# A helical minibinder on a monooxygenase domain

We start with a 78-residue minibinder that lays its first two helices against a mostly helical patch of its target, an antibiotic biosynthesis monooxygenase domain-containing protein from Actinomycetes.

The target sequence: MFSRIVSMKIREGARADFLDAISRSAVSSVRDEPGCLRFDVCADRLDPHRFFLYQLYTDDEAAEAHRFTEHFLAMSAAADRFVEPGTQIDYSTDVVFGAS

The starting design: MMDKFMRILKEIMKHLKPLSGEEREQLYDMVDDLYKEIVGLNDEEIKIHLLAWVPKVAKLRGLSEEGTNKLYDIILSN

A model of the two together, with the target as the first chain:
Amino acid sequence: MFSRIVSMKIREGARADFLDAISRSAVSSVRDEPGCLRFDVCADRLDPHRFFLYQLYTDDEAAEAHRFTEHFLAMSAAADRFVEPGTQIDYSTDVVFGAS
Amino acid sequence: MMDKFMRILKEIMKHLKPLSGEEREQLYDMVDDLYKEIVGLNDEEIKIHLLAWVPKVAKLRGLSEEGTNKLYDIILSN
């Protein structure tokens, strides 16, 4: 399994619009992408403008397929309205062990 | 309109595999940029943008003339 972890800071005043957009994208991913197993949107408890995404995929191919969905491309195109420049950090990871 | 673009894009991506990690990241950026250019355009305008995009992709991947022509064929056949 493959996971993507994203950290980003949201521009002043963009929080509500960001949450509306990212929640729609997350629902679309889980609903429409067979290889998308999970898409969590997490808010930092200490910095209300810092958000984390946790995305779990069946494999690398599924993670790449996500990048070529319309809901991803639309969210990516809108990112400048939401994300404070220079604050996004992406981690591409292999799942070494999962407990469930 | 957008459905057609997404189908053509997926077919092009299959043709370009395999990609190195750096090629992959550069291609993702190029796709993001193309999408921004074609949002709201009609099918003919989208096709023009796709055709103009081919040389950029060919340069990135170092495609031969034959490989480049395959991309044009994918776009023009749809």

From the binder's first helix, Leu9 and Met13 rest on target Phe68, while Met6 lies against target Thr69, Glu70 and Leu73. From the second, Tyr28, Val31 and Tyr35 cover the target surface from Glu64 to Ala77. Binder Lys17 and Arg24 form salt bridges with target Glu64, and binder Asp32 hydrogen-bonds to target Ser76.

Every structure and outcome here comes from a computed prediction, with no laboratory measurement behind it. We compare each variant with the parent sequence, meaning the best design up to that point.

## The first helix and target Phe68

We begin with M13R, replacing a first-helix methionine that leans on target Phe68. The calculation strongly favors it, and this variant becomes the parent sequence. Arg13 keeps Phe68 and also reaches target Ala65. Binder Leu27 now meets Phe68 too, and binder Asp3 no longer sits by the like-charged target Glu70, although Met2 and Met6 give up some packing. Arginine's longer reach may seat the binder better; no salt bridge from it appears.

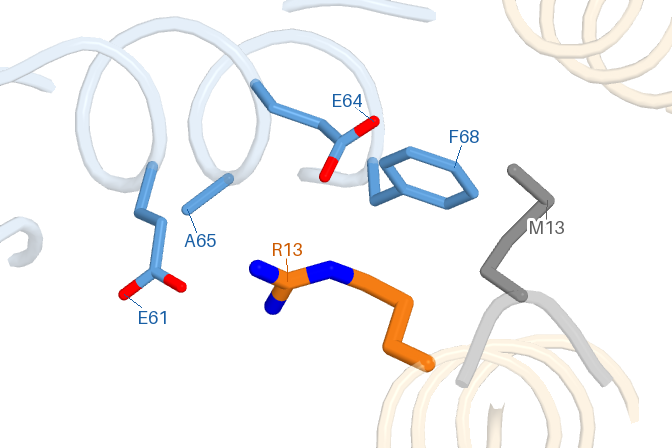
M13R, with the old side chain in gray, the new one in orange, and target Glu61, Glu64, Ala65 and Phe68 in blue. Here and below, any dashes link polar atoms that lie close in one sampled model; only those that persist from model to model count as bonds in the text.

## The second helix along target Arg67

Next we pair F5L with D32F. In the parent sequence, first-helix Phe5 touches target Leu73, and second-helix Asp32 now forms a salt bridge with target Arg67. The result is a large predicted loss. Leu5 makes no lasting contact, while Phe32 lies on target Ser76 and Ala77, and binder Tyr28 loses its hydrogen bond. New packing apparently cannot make up for these losses, though either substitution could be responsible.

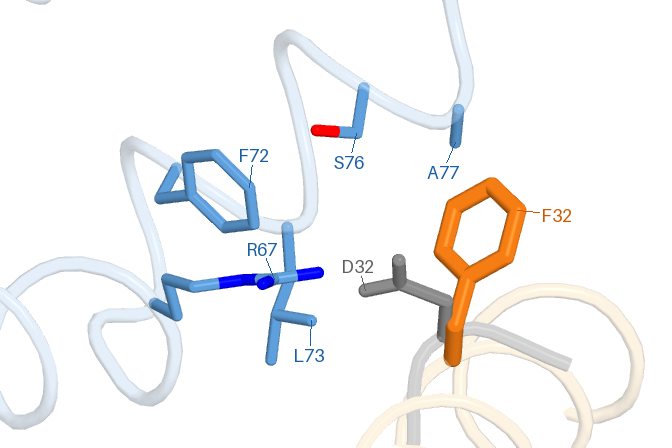
D32F beside target Arg67, Phe72, Leu73, Ser76 and Ala77.

R13K with D32L changes both the arginine on target Ala65 and Phe68 and the aspartate paired with target Arg67. This variant is strongly disfavored by the calculation. Lys13 touches only Phe68, and Leu32 trades the salt bridge for packing against target Leu73, Ser76 and Ala77. The shorter reach at 13, the missing charge at 32, or both may be to blame.

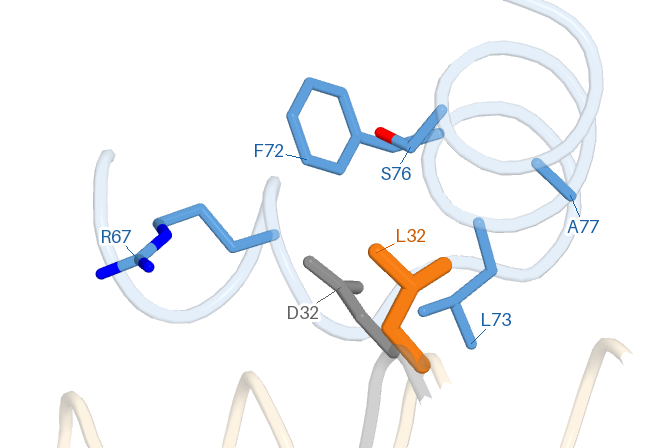
D32L with target Arg67, Phe72, Leu73, Ser76 and Ala77.

Now consider Y28E. This second-helix tyrosine hydrogen-bonds to target Glu64 and nestles against Glu64, Arg67 and Phe68. We get a large predicted loss. Glu28 gains a salt bridge with Arg67, but leaves Phe68 and puts a negative charge next to Glu64, which probably outweighs the new pairing.

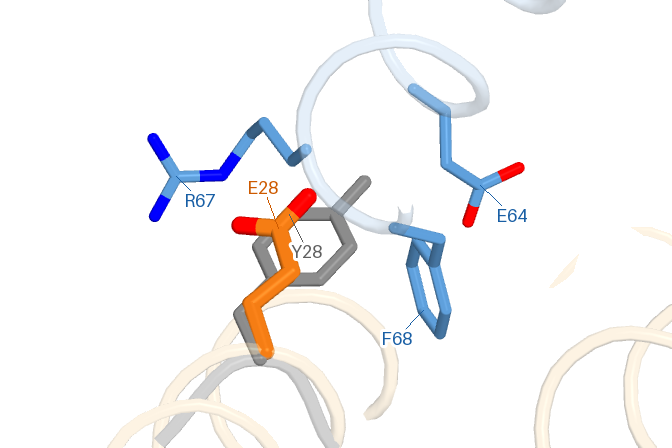
Y28E among target Glu64, Arg67 and Phe68.

Y28Q puts a neutral amide in place of the same ring spanning target Glu64, Arg67 and Phe68. It too is heavily disfavored. Gln28 touches and hydrogen-bonds to Arg67 alone. There is no charge repulsion this time, which suggests that losing the tyrosine's broad coverage is costly in itself.

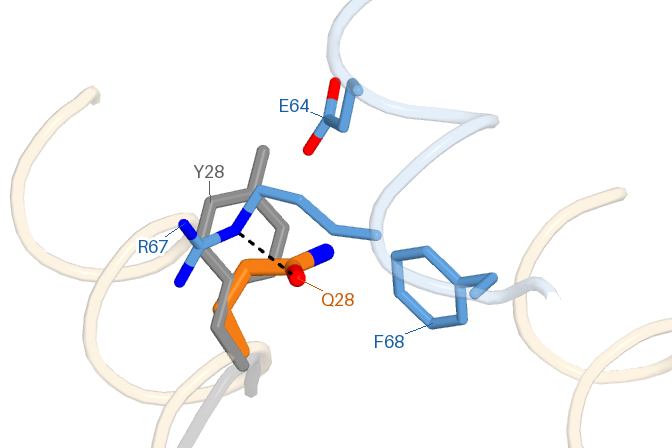
Y28Q with target Glu64, Arg67 and Phe68.

With Y28R, a long, positive side chain replaces the tyrosine and its hydrogen bond to target Glu64. Again the predicted loss is large. Arg28 pairs with Glu64 and keeps contact with target Arg67 and Phe68, but it brings like charge close to Arg67, whose bridge to binder Asp32 disappears. An uncharged ring with a polar tip seems best suited to lie between these opposite target charges.

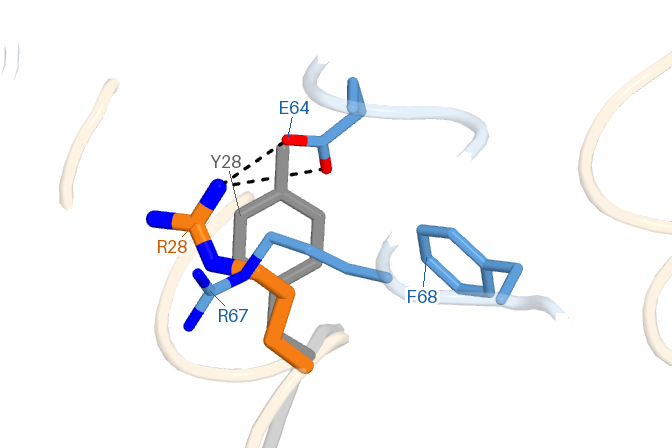
Y28R facing target Glu64, Arg67 and Phe68.

D32E adds one methylene to the binder acid that pairs with target Arg67. This is a predicted gain, and we carry it forward. Glu32 retains the salt bridge, lies against target Phe72 and Leu73, and hydrogen-bonds to target Ser76. The extra length plausibly lets one side chain satisfy the charge and fit the neighboring surface at once.

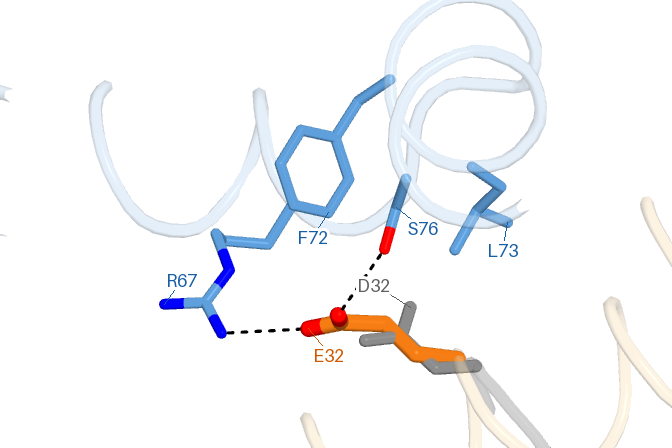
D32E beside target Arg67, Phe72, Leu73 and Ser76.

## Across the patch from target Ala77 to Glu64

One turn along the second helix, Y35I replaces a tyrosine covering target Leu73, Ala74 and Ala77. The calculation strongly disfavors it and cannot place the binder reliably, so we have no new contacts to read. A short, branched isoleucine may be unable to span the shallow surface that two alanines offer.

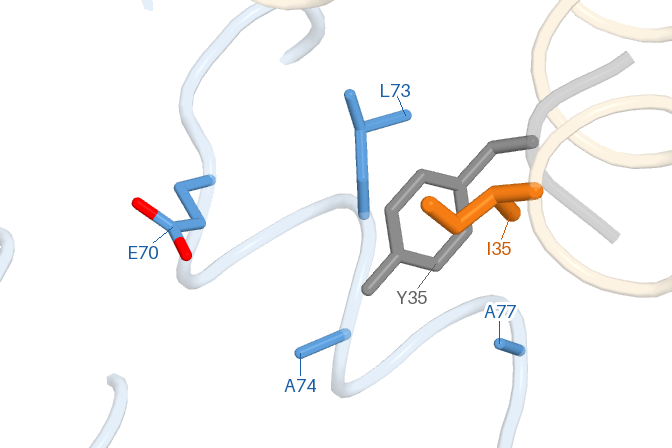
Y35I near target Glu70, Leu73, Ala74 and Ala77.

The next variant combines R13V and E32N. Binder Arg13 rests on target Ala65 and Phe68, while binder Glu32 engages target Arg67, Phe72, Leu73 and Ser76. A large predicted loss follows, with no dependable arrangement of the complex. Both replacements are shorter and uncharged, so both sites may suffer, but we cannot separate their effects.

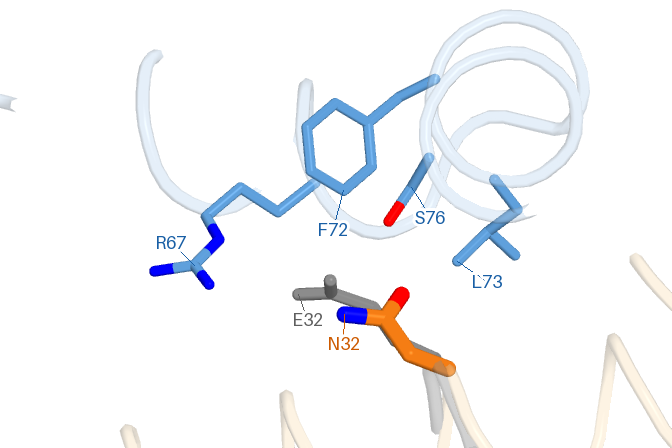
E32N with target Arg67, Phe72, Leu73 and Ser76.

L9F enlarges a first-helix leucine that sits against target Phe68. It is strongly disfavored by the calculation, and the binder's placement becomes uncertain. Two aromatic rings can pack well together, but perhaps this spot lacks room for the second.

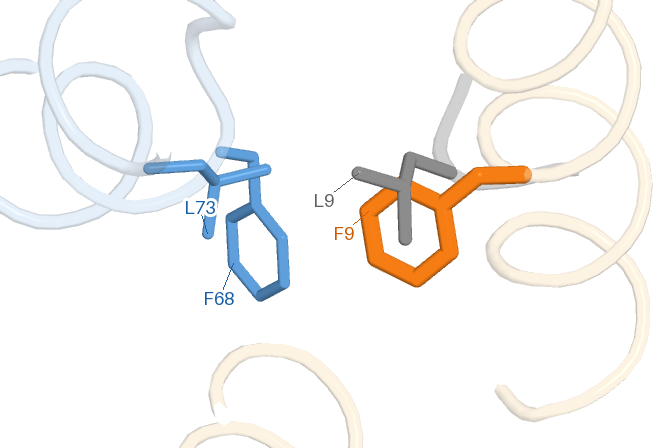
L9F next to target Phe68 and Leu73.

In the second helix, R24H changes an arginine that forms a salt bridge with target Glu64. Here we see a large predicted loss, and no trustworthy model of the contacts. Histidine is shorter and mostly uncharged at neutral pH, so it would probably struggle to maintain that bridge.

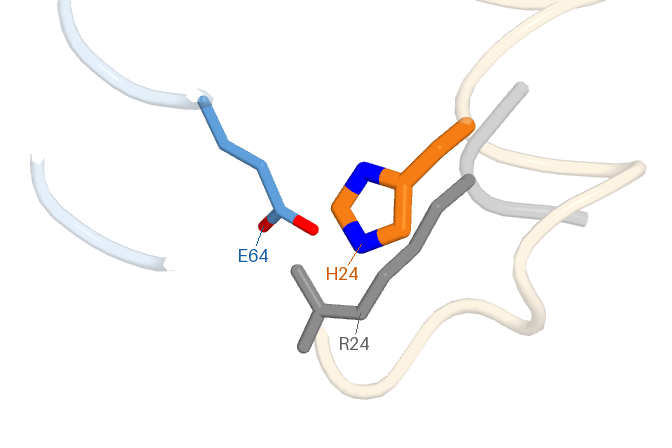
R24H with target Glu64.

## The rim and the surroundings of target Phe68

R7Q and K70E alter the binder's first and fourth helices, where neither original residue consistently touches the target. The prediction is essentially unchanged, so the parent sequence stays. Neither new side chain engages the target, and although binder Phe5 slips off target Leu73, the interface seems to tolerate this pair.

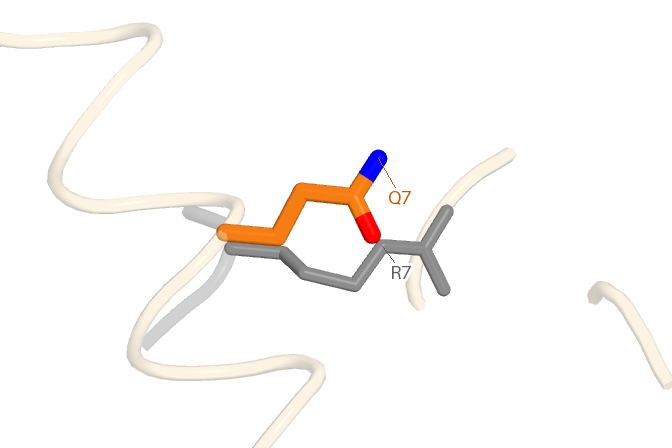
R7Q, with no target residue near enough to be drawn.

L27I comes together with L60F. Second-helix Leu27 lies against target Phe68, while binder Leu60, in a loop, has no regular target partner. The calculation favors the pair, and both enter the parent sequence. Ile27 only grazes Phe68, and Phe60 stays off the target. Elsewhere, binder Glu25 gains a salt bridge with target Arg67, and binder Glu32 settles against target Ser76. An indirect adjustment of the second helix may explain this, but we cannot credit either substitution alone.

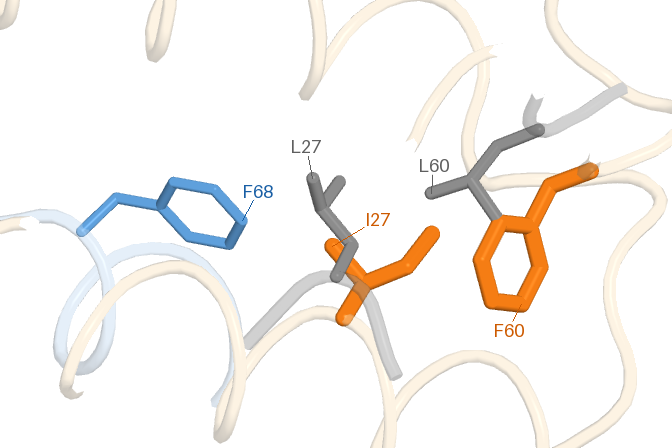
L27I and L60F, shown with target Phe68.

M6P replaces the first-helix methionine that touches target Glu70. The outcome is a predicted loss. Pro6 holds no stable contact, though binder Val31 picks up target Phe68. Proline lacks the backbone hydrogen that helical bonding needs, so it may disturb the helix as well as remove packing.

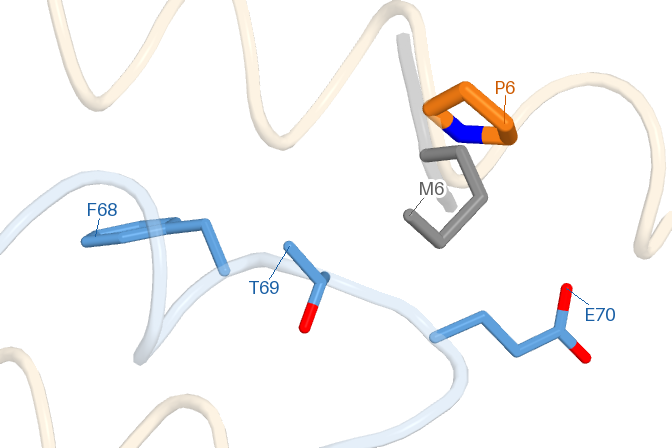
M6P near target Phe68, Thr69 and Glu70.

Now take L16F with E25Y. Binder Leu16 reaches from a loop to target Glu64 and Phe68, and second-helix Glu25 pairs with target Arg67. This combination is disfavored by the calculation. Phe16 loses both contacts, Tyr25 exchanges the salt bridge for a hydrogen bond to target Ser92, and binder Glu32 loses its packing against target Ser76. The new bond presumably compensates too little, though each substitution's share is unknown.

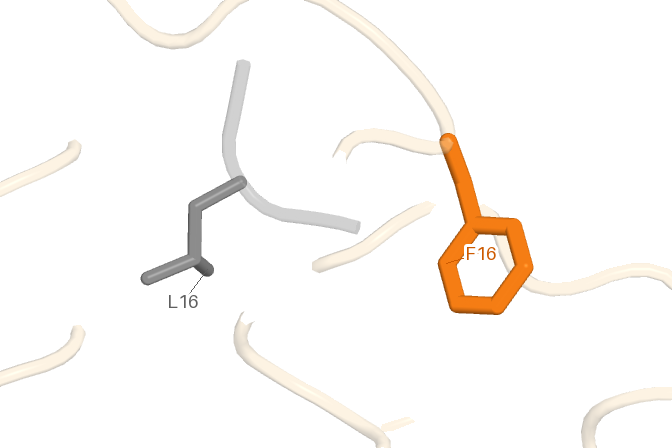
L16F, with the old binder laid onto the new pose and no target residue close enough to draw.

E25V and I27M change the second-helix glutamate paired with target Arg67 and the isoleucine skimming target Phe68. Together they give a large predicted loss. Val25 finds no partner, and Met27 still only brushes Phe68. Binder Phe5 and Leu16 disengage, while binder Asp3 again approaches the like-charged target Glu70. The cost may come from both the missing bridge and a shift in how the binder sits.

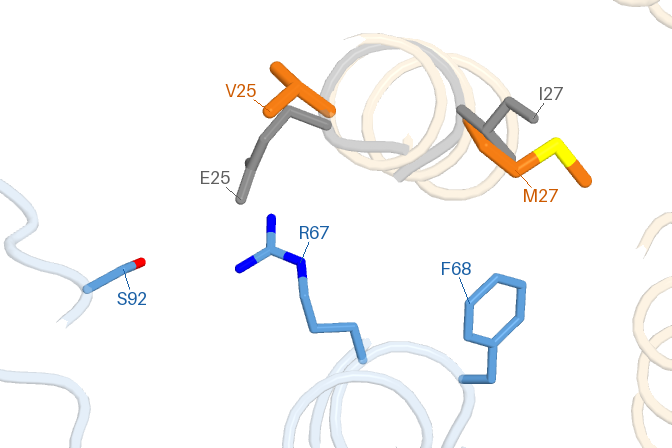
E25V and I27M with target Arg67, Phe68 and Ser92.

R13M restores the starting methionine where the binder's arginine covers target Ala65 and Phe68. The calculation strongly disfavors the reversal and yields no reliable placement. Since only one residue changes, we can infer that Arg13 still matters with the other retained substitutions present.

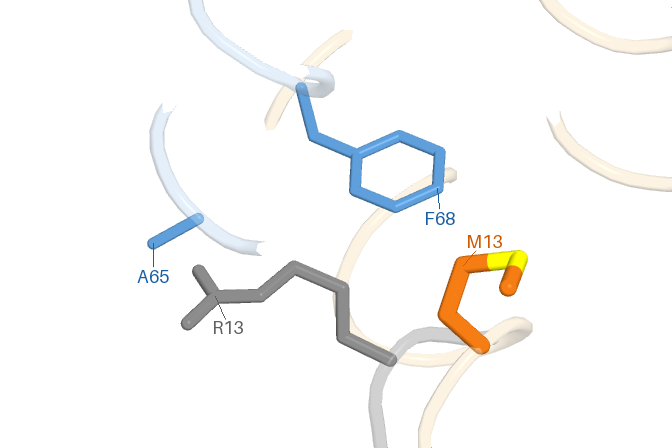
R13M beside target Ala65 and Phe68.

## The whole interface

The best design overall carries M13R, L27I, D32E and L60F. It shows a large predicted gain over the start, and its interface is modelled with confidence.

Its sequence: MMDKFMRILKEIRKHLKPLSGEEREQIYDMVEDLYKEIVGLNDEEIKIHLLAWVPKVAKFRGLSEEGTNKLYDIILSN

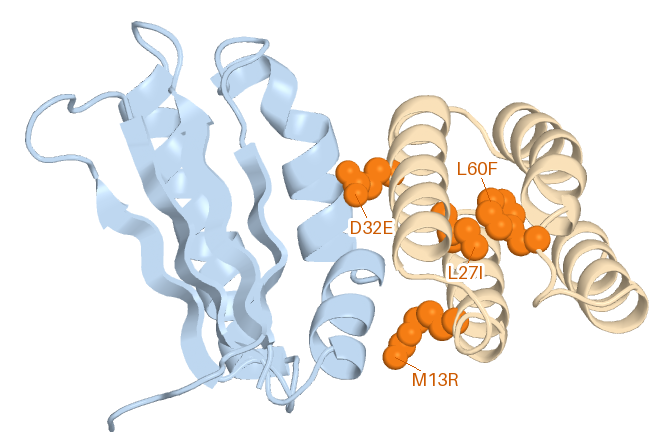
The final complex, with the target in pale blue, the binder in pale orange, and the side chains changed from the start as orange spheres.

So what does this target want from a binder? Around target Phe68, the predictions favor close packing by leucine at binder position 9, arginine at 13 and tyrosine at 28, probably helped by leucine at 16. The arginine extends to target Ala65, and the tyrosine hydrogen-bonds to target Glu64. Arginine is also preferred to histidine at binder position 24, although its salt bridge is not among the final design's contacts.

Near target Arg67, the predictions favor glutamate at binder position 32, long enough to reach target Phe72, Leu73 and Ser76 as well. Glutamate at binder position 25 looks useful too, but that evidence comes only from paired substitutions. Over target Leu73, Ala74 and Ala77, they favor the broad ring of binder Tyr35.

What they advise against is replacing either interface tyrosine with the nonaromatic residues tried here, shortening binder position 13, enlarging position 9 to phenylalanine, or putting proline at position 6. Variants that give up the acid at 25 or 32 are also disfavored, even when they gain new contacts in return.